Designing a nanobody against a Sphingobium ricin B lectin domain

How does a binder cover exposed aromatic rings while also accommodating the charged side chains around them? Rings favor nonpolar company, whereas charges are costly to shield from water unless they find a partner. That is the problem posed by our site on a ricin B lectin domain-containing protein from Sphingobium. All the structures and outcomes we discuss are computed, and none rests on a binding experiment.

Here is the target: MAVAPVFACGPAIVAADGIQGTFAIQNVATGMNLRPFDASKQDRNRVILYNHHAWKCLTWEFLRIEGNSYRLKNYYTAKAVEPAAHAVGPTTLQQRPISGGVTQIWEFVDQPVNAFLIRHKTTGLYITASSHLRDSELHLQPRDRTRPQSWRLIRQRPWF

Here is the starting nanobody: QVQLQESGGGLVQAGGSLRLSCAASGNDFSMYSFGWYRQAPGKERELVAGINDDGRTKYADSVKGRFTISRDNAKNTVYLQMNSLKPEDTAVYYCAVLVPGSGAGSVRAAYWGQGTQVTVSS

Structure prediction before any mutation:
């Protein structure tokens, strides 16, 4: 029975139990978490990096689709993460109402030491931190071992 | 991170009322949950009331129906309205930031204010 992300290390745990529950999603290199900018509930609000806190807006519910694939629902805004393409510059992340569409599907690819790469299912690109600064952008990039593309899950228990 | 300062304590007769205020410094007030704790002499500090970021509240059985916690996000302030005060409500009252505790639905304090004395005379 998979209860915590500590089981999300190694292929056997991922294959059998998957990720279940609510977590902060923290970049290993920067120590910063995924957050809707300013905790805004506005549609198409950007998703950025922020310091870790025990806040609902820094907490993501993992809605499993199959295997290692999930939609990520923000516990505060109730919206899902998907790409935001731009005419110039790298693809960033935004939140949108939860949909049945494939653009909101993320694959959590096991990495050593209880970490994951987060791959967008349809583009094959990885969530990448652009800097270590608060409110800095997240980019979708090809796999690049020289960039901060590793993420860990920090369980965030429900509260009242 | 956040600093908390209580005010509004004092001496009051049994049956009376007081309103405590907790001013919080810093940004992101609306993201935090807050609580009021109290500590009577020789007793452990206990949670009296809590309010989360979406306005839901919880109360200790001993104060339910008499005390009301509220928040004003525009003023970065948490309040505790205390009505029908009893001598056993005498304590130092503390404002705190609440975070999830070890069990489902439980909380613990992460940051504390300095405290304000409430004394209820019989």
């Amino acid at each position: 029975m998979a209860v915590a992300p500590v089981f999300a290390c190694g292929p056997a745990i991922v294959a059998a139990d998957g990720i279940q529950g609510t977590f902060a999603i923290q970049n290993v290199a920067t120590g910063m978490n995924l957050r809707p900018f300013d905790a805004s509930k506005q549609d198409r609000n950007r998703v950025i990096l922020y310091n870790h806190h025990a806040w609902k807006c820094l907490t993501w519910e993992f809605l499993r689709i199959e295997g290692n694939s999930y939609r990520l629902k923000n516990y505060y805004t109730a919206k899902a993460v998907e790409p935001a393409a731009h005419a110039v510059g790298p693809t960033t992340l935004q939140q949108r109402p939860i949909s049945g569409g494939v653009t909101q599907i993320w694959e959590f690819v096991d990495q050593p030491v209880n970490a994951f790469l987060i791959r967008h299912k349809t583009t094959g690109l990885y969530i990448t931190a652009s800097s270590h600064l608060r409110d800095s952008e997240l980019h979708l990039q090809p796999r690049d071992r020289t960039r901060p593309q590793s993420w860990r899950l920090i369980r965030q228990r429900p509260w009242f | 991170q956040v600093q908390l300062q209580e005010s509004g304590g004092g001496l009051v007769q049994a049956g009376g009322s007081l309103r405590l205020s907790c001013a919080a410094s810093g940004n992101d007030f609306s993201m935090y949950s807050f609580g009021w704790y109290r500590q009577a002499p020789g007793k452990e500090r206990e949670l009296v009331a809590g309010i989360n970021d979406d306005g839901r509240t919880k109360y200790a059985d001993s104060v339910k129906g008499r005390f009301t916690i509220s928040r004003d996000n525009a003023k970065n302030t948490v309040y505790l309205q205390m009505n029908s005060l009893k001598p056993e409500d005498t304590a130092v009252y503390y404002c705190a930031v609440l975070v999830p505790g070890s069990g489902a639905g439980s909380v613990r304090a992460a940051y504390w204010g300095q405290g304000t004395q409430v004394t209820v005379s019989s």

Numbering runs sequentially along each chain and follows no antibody scheme. At the start, the binder's CDR1 loop lies against target Trp55, CDR2 meets target Lys56 and Phe160, and CDR3 reaches target Ala54, Trp159 and Phe160. Every mutation is in the binder. Each candidate is made from, and compared with, the best design so far, which we call the reference.

1. We begin with N27D/R108E, which puts acids in CDR1 and CDR3, where neither Asn27 nor Arg108 has a consistent target contact. The candidate underperforms in silico. It has no reliable placement on the target, and the old contacts do not explain why.

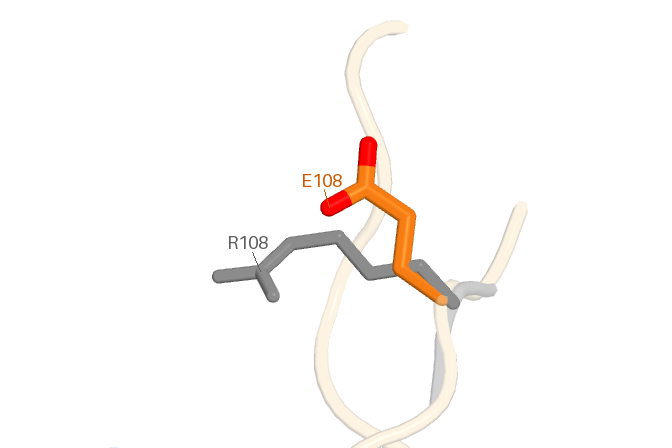
R108E is overlaid on the reference pose, old side chain gray and new one orange, with no target residue (blue in the close-ups) near enough to draw. Dashes in these pictures mark polar contacts in a single prediction; the discussion ignores those that don't recur across predictions.

2. In S33A/G101H, we replace Ser33 of CDR1, which grazes target Trp159, and Gly101 of CDR3, which grazes target Arg157. This pair underperforms in silico, and its position on the target is uncertain. Losing glycine's flexibility may matter, but we cannot separate that from losing the serine hydroxyl.

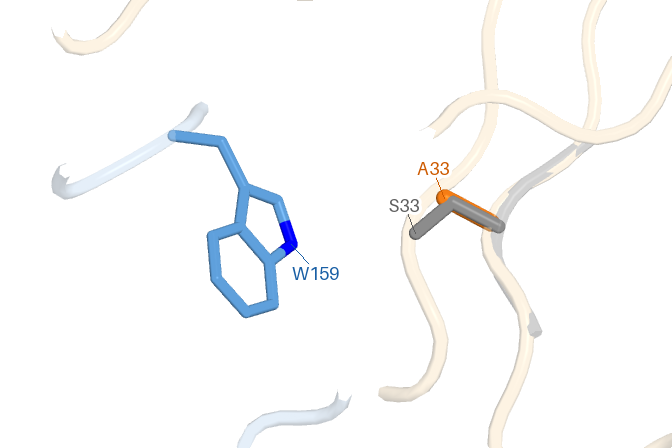
S33A is overlaid on the reference pose beside target Trp159.

3. N52M/D54M puts methionines in CDR2. Asn52 rests against target Phe160 and hydrogen-bonds to its backbone, while Asp54 forms a salt bridge with target Lys56. In silico, the result underperforms the reference, with no dependable binding geometry. A likely reason is that methionine can reproduce neither polar interaction.

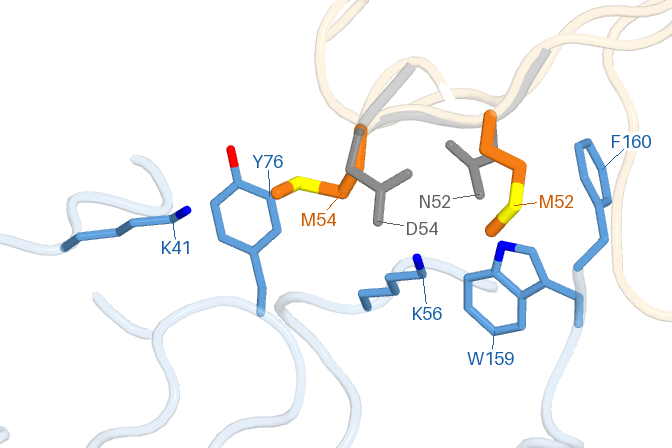
N52M/D54M is overlaid on the reference pose near target residues including Lys56, Trp159 and Phe160.

4. Now consider M31E/K58Y. Met31 in CDR1 nestles among target Ala39, Trp55, Cys57 and Tyr76, and Lys58 in CDR2 lies against target Phe160. The combination underperforms in silico. No convincing complex emerges, plausibly because a carboxylate is costly to bury in methionine's largely nonpolar niche, though the tyrosine may contribute.

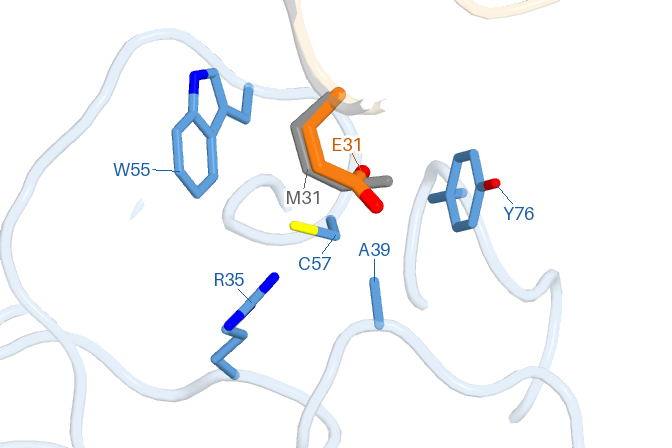
M31E is overlaid on the reference pose among target Arg35, Ala39, Trp55, Cys57 and Tyr76.

5. K58T/V107A shortens Lys58 in CDR2 and Val107 in CDR3, both of which lean on target Phe160. Here the candidate underperforms in silico and cannot be placed with confidence. The smaller side chains may leave that ring less well covered.

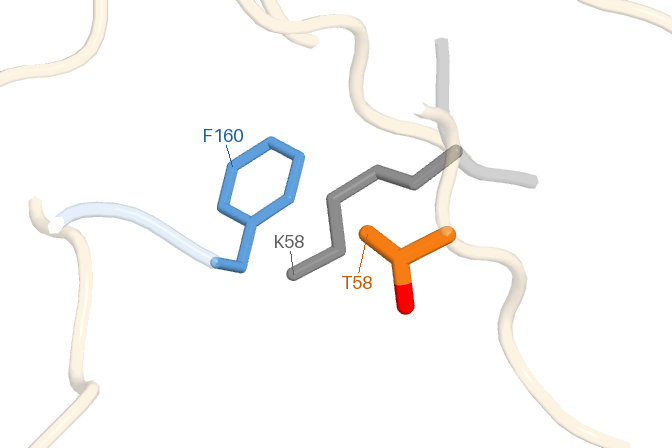
K58T is shown with target Phe160.

6. With D53Y/G101T, we change Asp53 of CDR2, which lies along target Lys56 and pairs with its charge, and Gly101, at the edge of target Arg157. The reference outperforms this candidate in silico. The new contacts are uncertain, but giving up a salt bridge and stiffening CDR3 are both plausible costs.

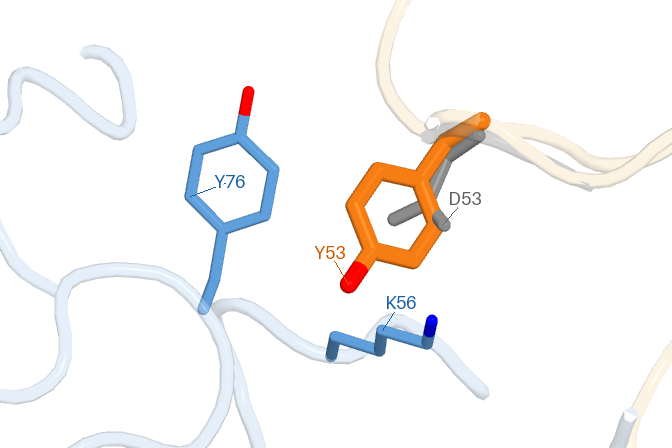
D53Y is overlaid on the reference pose near target Lys56 and Tyr76.

7. I51W/G101N enlarges Ile51 in CDR2, which only brushes target Phe160, and Gly101, which brushes target Arg157. It underperforms in silico, without a settled pose. Histidine, threonine and asparagine at position 101 have now all accompanied setbacks, which suggests that the loop prefers glycine, although each comes with another mutation.

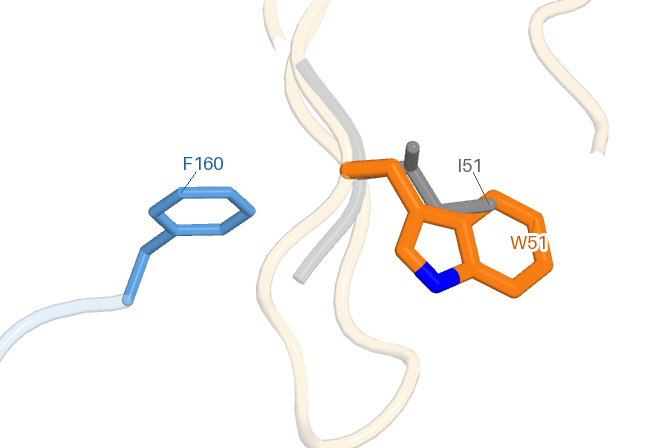
I51W is overlaid on the reference pose beside target Phe160.

8. M31L/K58R keeps a nonpolar residue where Met31 meets target Ala39, Trp55, Cys57 and Tyr76, and a positive one where Lys58 meets target Phe160. In silico it underperforms, and no trustworthy arrangement appears. Shape may therefore matter as well as chemical class, since leucine branches and arginine ends in a broad, flat group.

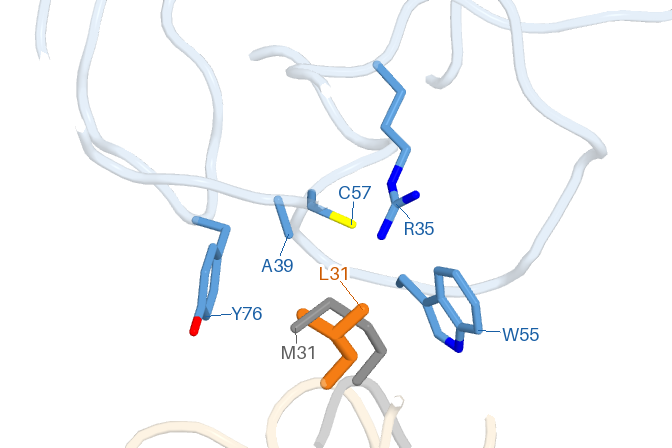
M31L is shown among target Arg35, Ala39, Trp55, Cys57 and Tyr76.

9. S102E/V107P alters CDR3, where Ser102 skims target Arg157 and Val107 sits against target Phe160. This candidate underperforms in silico, leaving its placement unresolved. Proline may distort the loop, but the two effects are not separated.

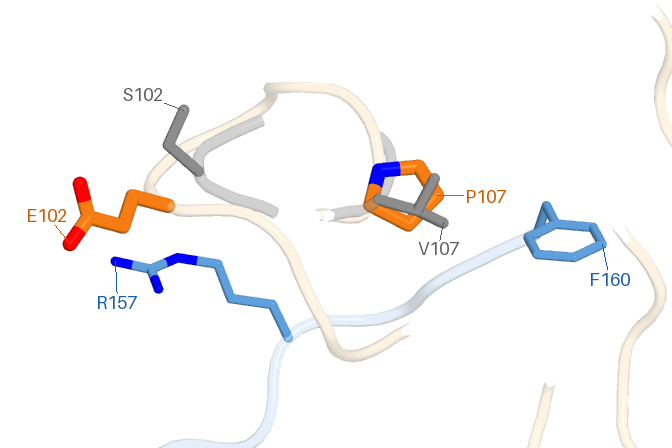
S102E/V107P is overlaid on the reference pose with target Arg157 and Phe160.

10. N27D/S30R adds opposite charges to CDR1, where neither Asn27 nor Ser30 regularly touches the target. It outperforms the reference in silico by a wide margin and takes its place. Arg30 hydrogen-bonds to target Tyr76 and the backbone of target Asp38, while Asp27 just reaches target Arg134. The added bonds may outweigh a new like-charge approach between binder Asp28 and target Asp38, though neither mutation is tested alone.

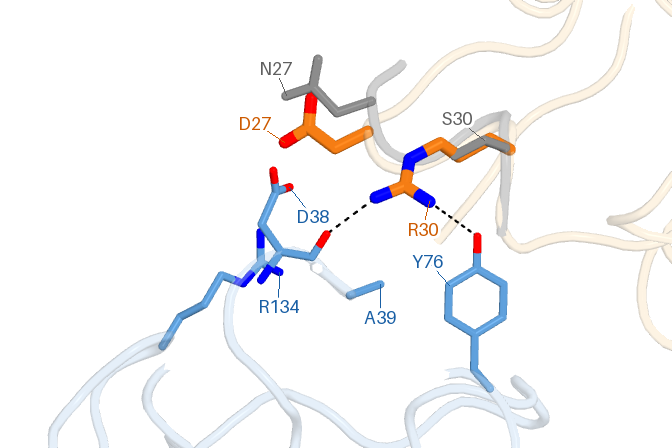
N27D/S30R is shown with target Asp38, Ala39, Tyr76 and Arg134.

11. D27N/M31E reverts Asp27, lightly touching target Arg134, and replaces Met31 in its niche beside target Trp55 and Tyr76. The candidate underperforms badly in silico and has no credible pose. As in candidate 4, we suspect the cost of burying glutamate, but the reversion could also hurt.

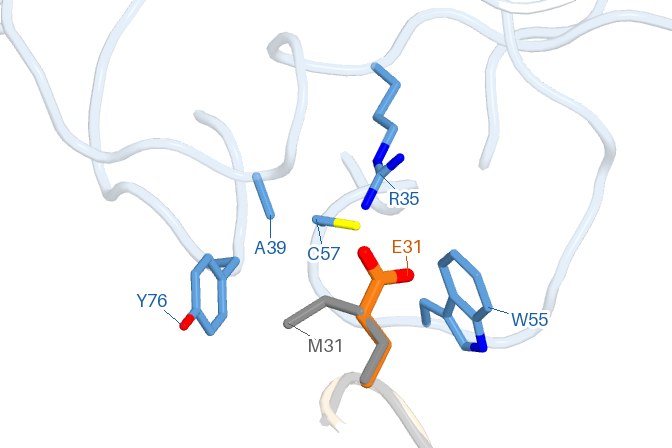
M31E is overlaid on the reference pose with target Arg35, Ala39, Trp55, Cys57 and Tyr76.

12. S102E/R108E makes CDR3 more acidic. In the reference, Ser102 hydrogen-bonds through its backbone to target Arg157, and Arg108 has no lasting target contact. The pair outperforms in silico, so both mutations carry forward. Glu102 forms a salt bridge with Arg157, Glu108 comes just within its reach, and binder Arg56 settles against target Phe160. Charge complementarity is the likely benefit. These mutations also appear in candidates 1 and 9, so a setback for a pair need not condemn each member.

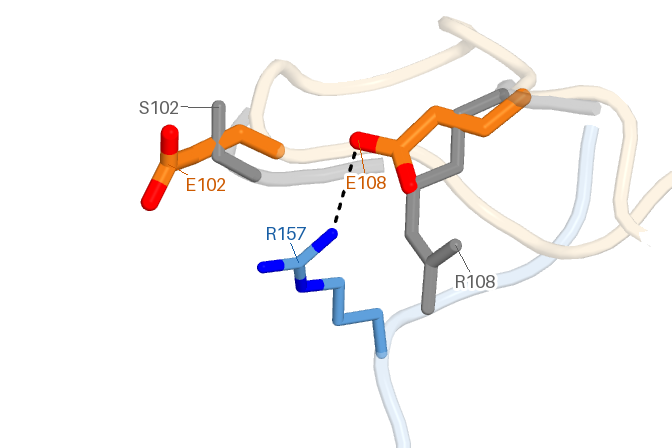
S102E/R108E is shown with target Arg157.

13. In N52S/L98I, we shorten Asn52, which contacts target Phe160 and hydrogen-bonds to its backbone, and reshape Leu98 of CDR3, which scarcely reaches that residue. In silico, this underperforms by a large margin. Both new side chains rest against Phe160, but the hydrogen bond is gone. Together with candidate 3, this suggests that asparagine's bond is hard to replace with simple contact.

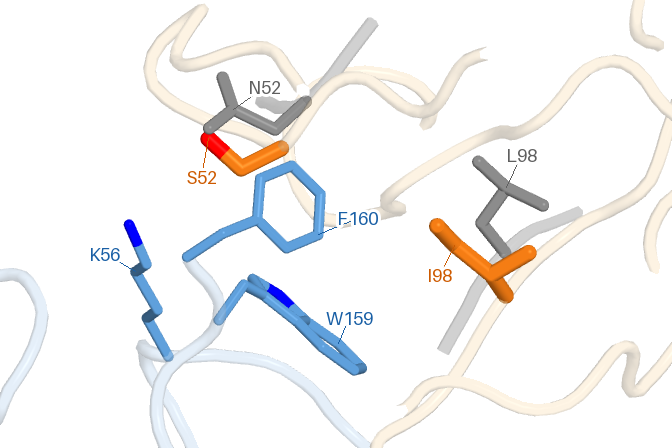
N52S/L98I is shown with target Lys56, Trp159 and Phe160.

14. D27Y/G105W introduces aromatic rings at Asp27, by now salt-bridged to target Arg134, and at Gly105 of CDR3, in slight contact with target Phe160. The candidate underperforms in silico. Tyr27 lies against Arg134 and Trp105 against Phe160, but the salt bridge disappears, as does the bond from binder Arg30 to target Tyr76. The added bulk apparently does not repay those losses.

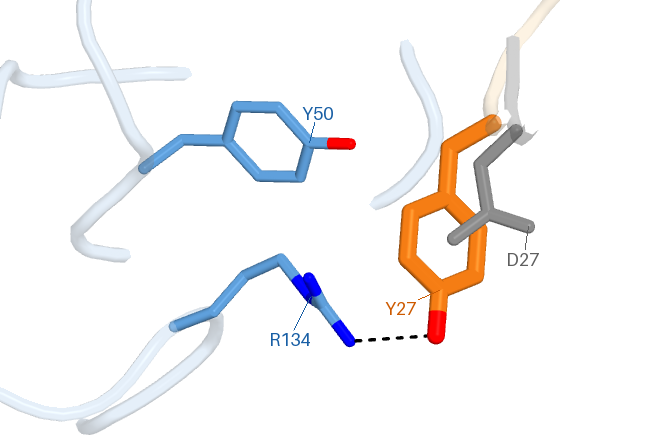
D27Y is shown near target Tyr50 and Arg134, with the old binder overlaid on the new pose.

15. Y32N/V99T puts small polar residues at Tyr32 of CDR1, which leans on target Trp55, and Val99 of CDR3, which contacts target Ala54. This candidate outperforms in silico and becomes the reference. Asn32 hydrogen-bonds to Trp55, Thr99 keeps the Ala54 contact, and binder Asp27 now rests on Trp55 and hydrogen-bonds to target His53. In exchange, binder Asp28 and Arg30 lose their hydrogen bonds to target Tyr50 and Tyr76, respectively, and Arg30 nears the like charge of target Arg35. CDR1 may be settling into a better overall fit, though we cannot credit either mutation alone.

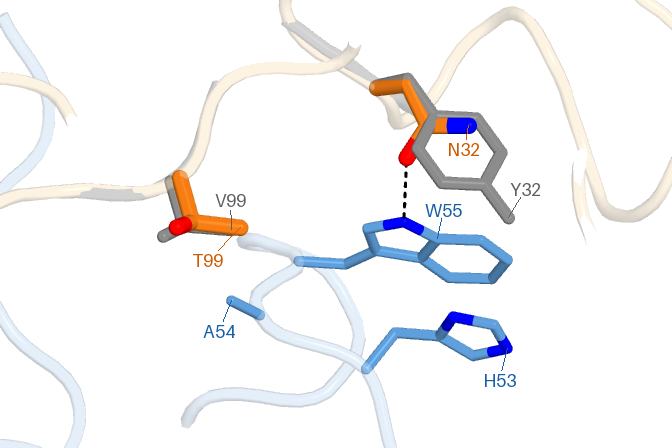
Y32N/V99T is shown with target His53, Ala54 and Trp55.

16. G50F/D54S changes CDR2, where Gly50 grazes target Phe160 and Asp54 pairs with target Lys56. It underperforms in silico. Phe50 makes contact with Phe160, but Ser54 hardly reaches Lys56, so the lost salt bridge probably costs more than the new ring provides.

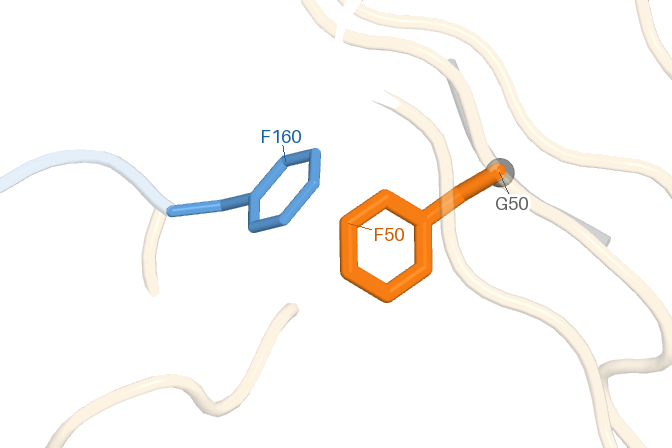
G50F is shown with target Phe160.

The best design overall is candidate 15, which carries N27D/S30R/Y32N/V99T/S102E/R108E. It far outperforms the start in silico, and its interface is predicted with confidence.

Here is its sequence: QVQLQESGGGLVQAGGSLRLSCAASGDDFRMNSFGWYRQAPGKERELVAGINDDGRTKYADSVKGRFTISRDNAKNTVYLQMNSLKPEDTAVYYCAVLTPGEGAGSVEAAYWGQGTQVTVSS

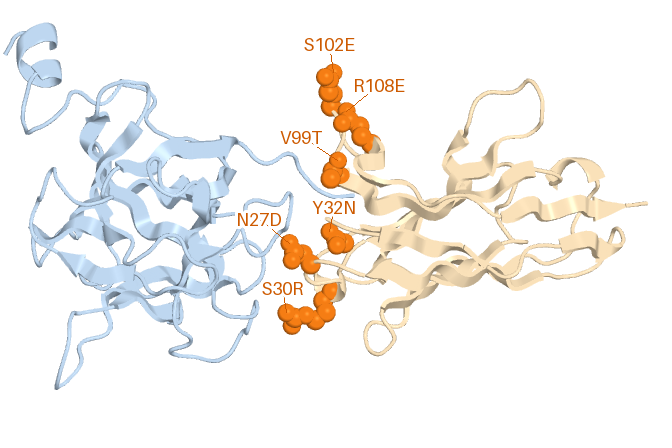
The final complex shows the target in pale blue and the binder in pale orange, with side chains that differ from the start as orange spheres.

So what does this target want? In CDR1, the predictions favor a flexible, nonpolar Met31 against target Ala39, Trp55, Cys57 and Tyr76, surrounded by polar partners. Binder Asp27, Asp28 and Arg30 pair with target Arg134, Arg35 and Asp38, respectively, and binder Asn32 hydrogen-bonds to target Trp55.

In CDR2, they favor Asn52 for the backbone of target Phe160, and acids at positions 53 and 54 for target Lys56. In CDR3, they favor glutamates at 102 and 108, both salt-bridged to target Arg157 in the final model. Binder Thr99 covers target Ala54, binder Pro100 meets target Arg157 through Trp159, and binder Lys58 and Val107 cover target Phe160.

Because the mutations come in pairs, our cautions are inferences. The predictions argue against charge or branching at position 31, against replacing Gly101 or the Lys58 and Val107 contacts, and against trading a salt bridge or the Asn52 hydrogen bond for more nonpolar contact.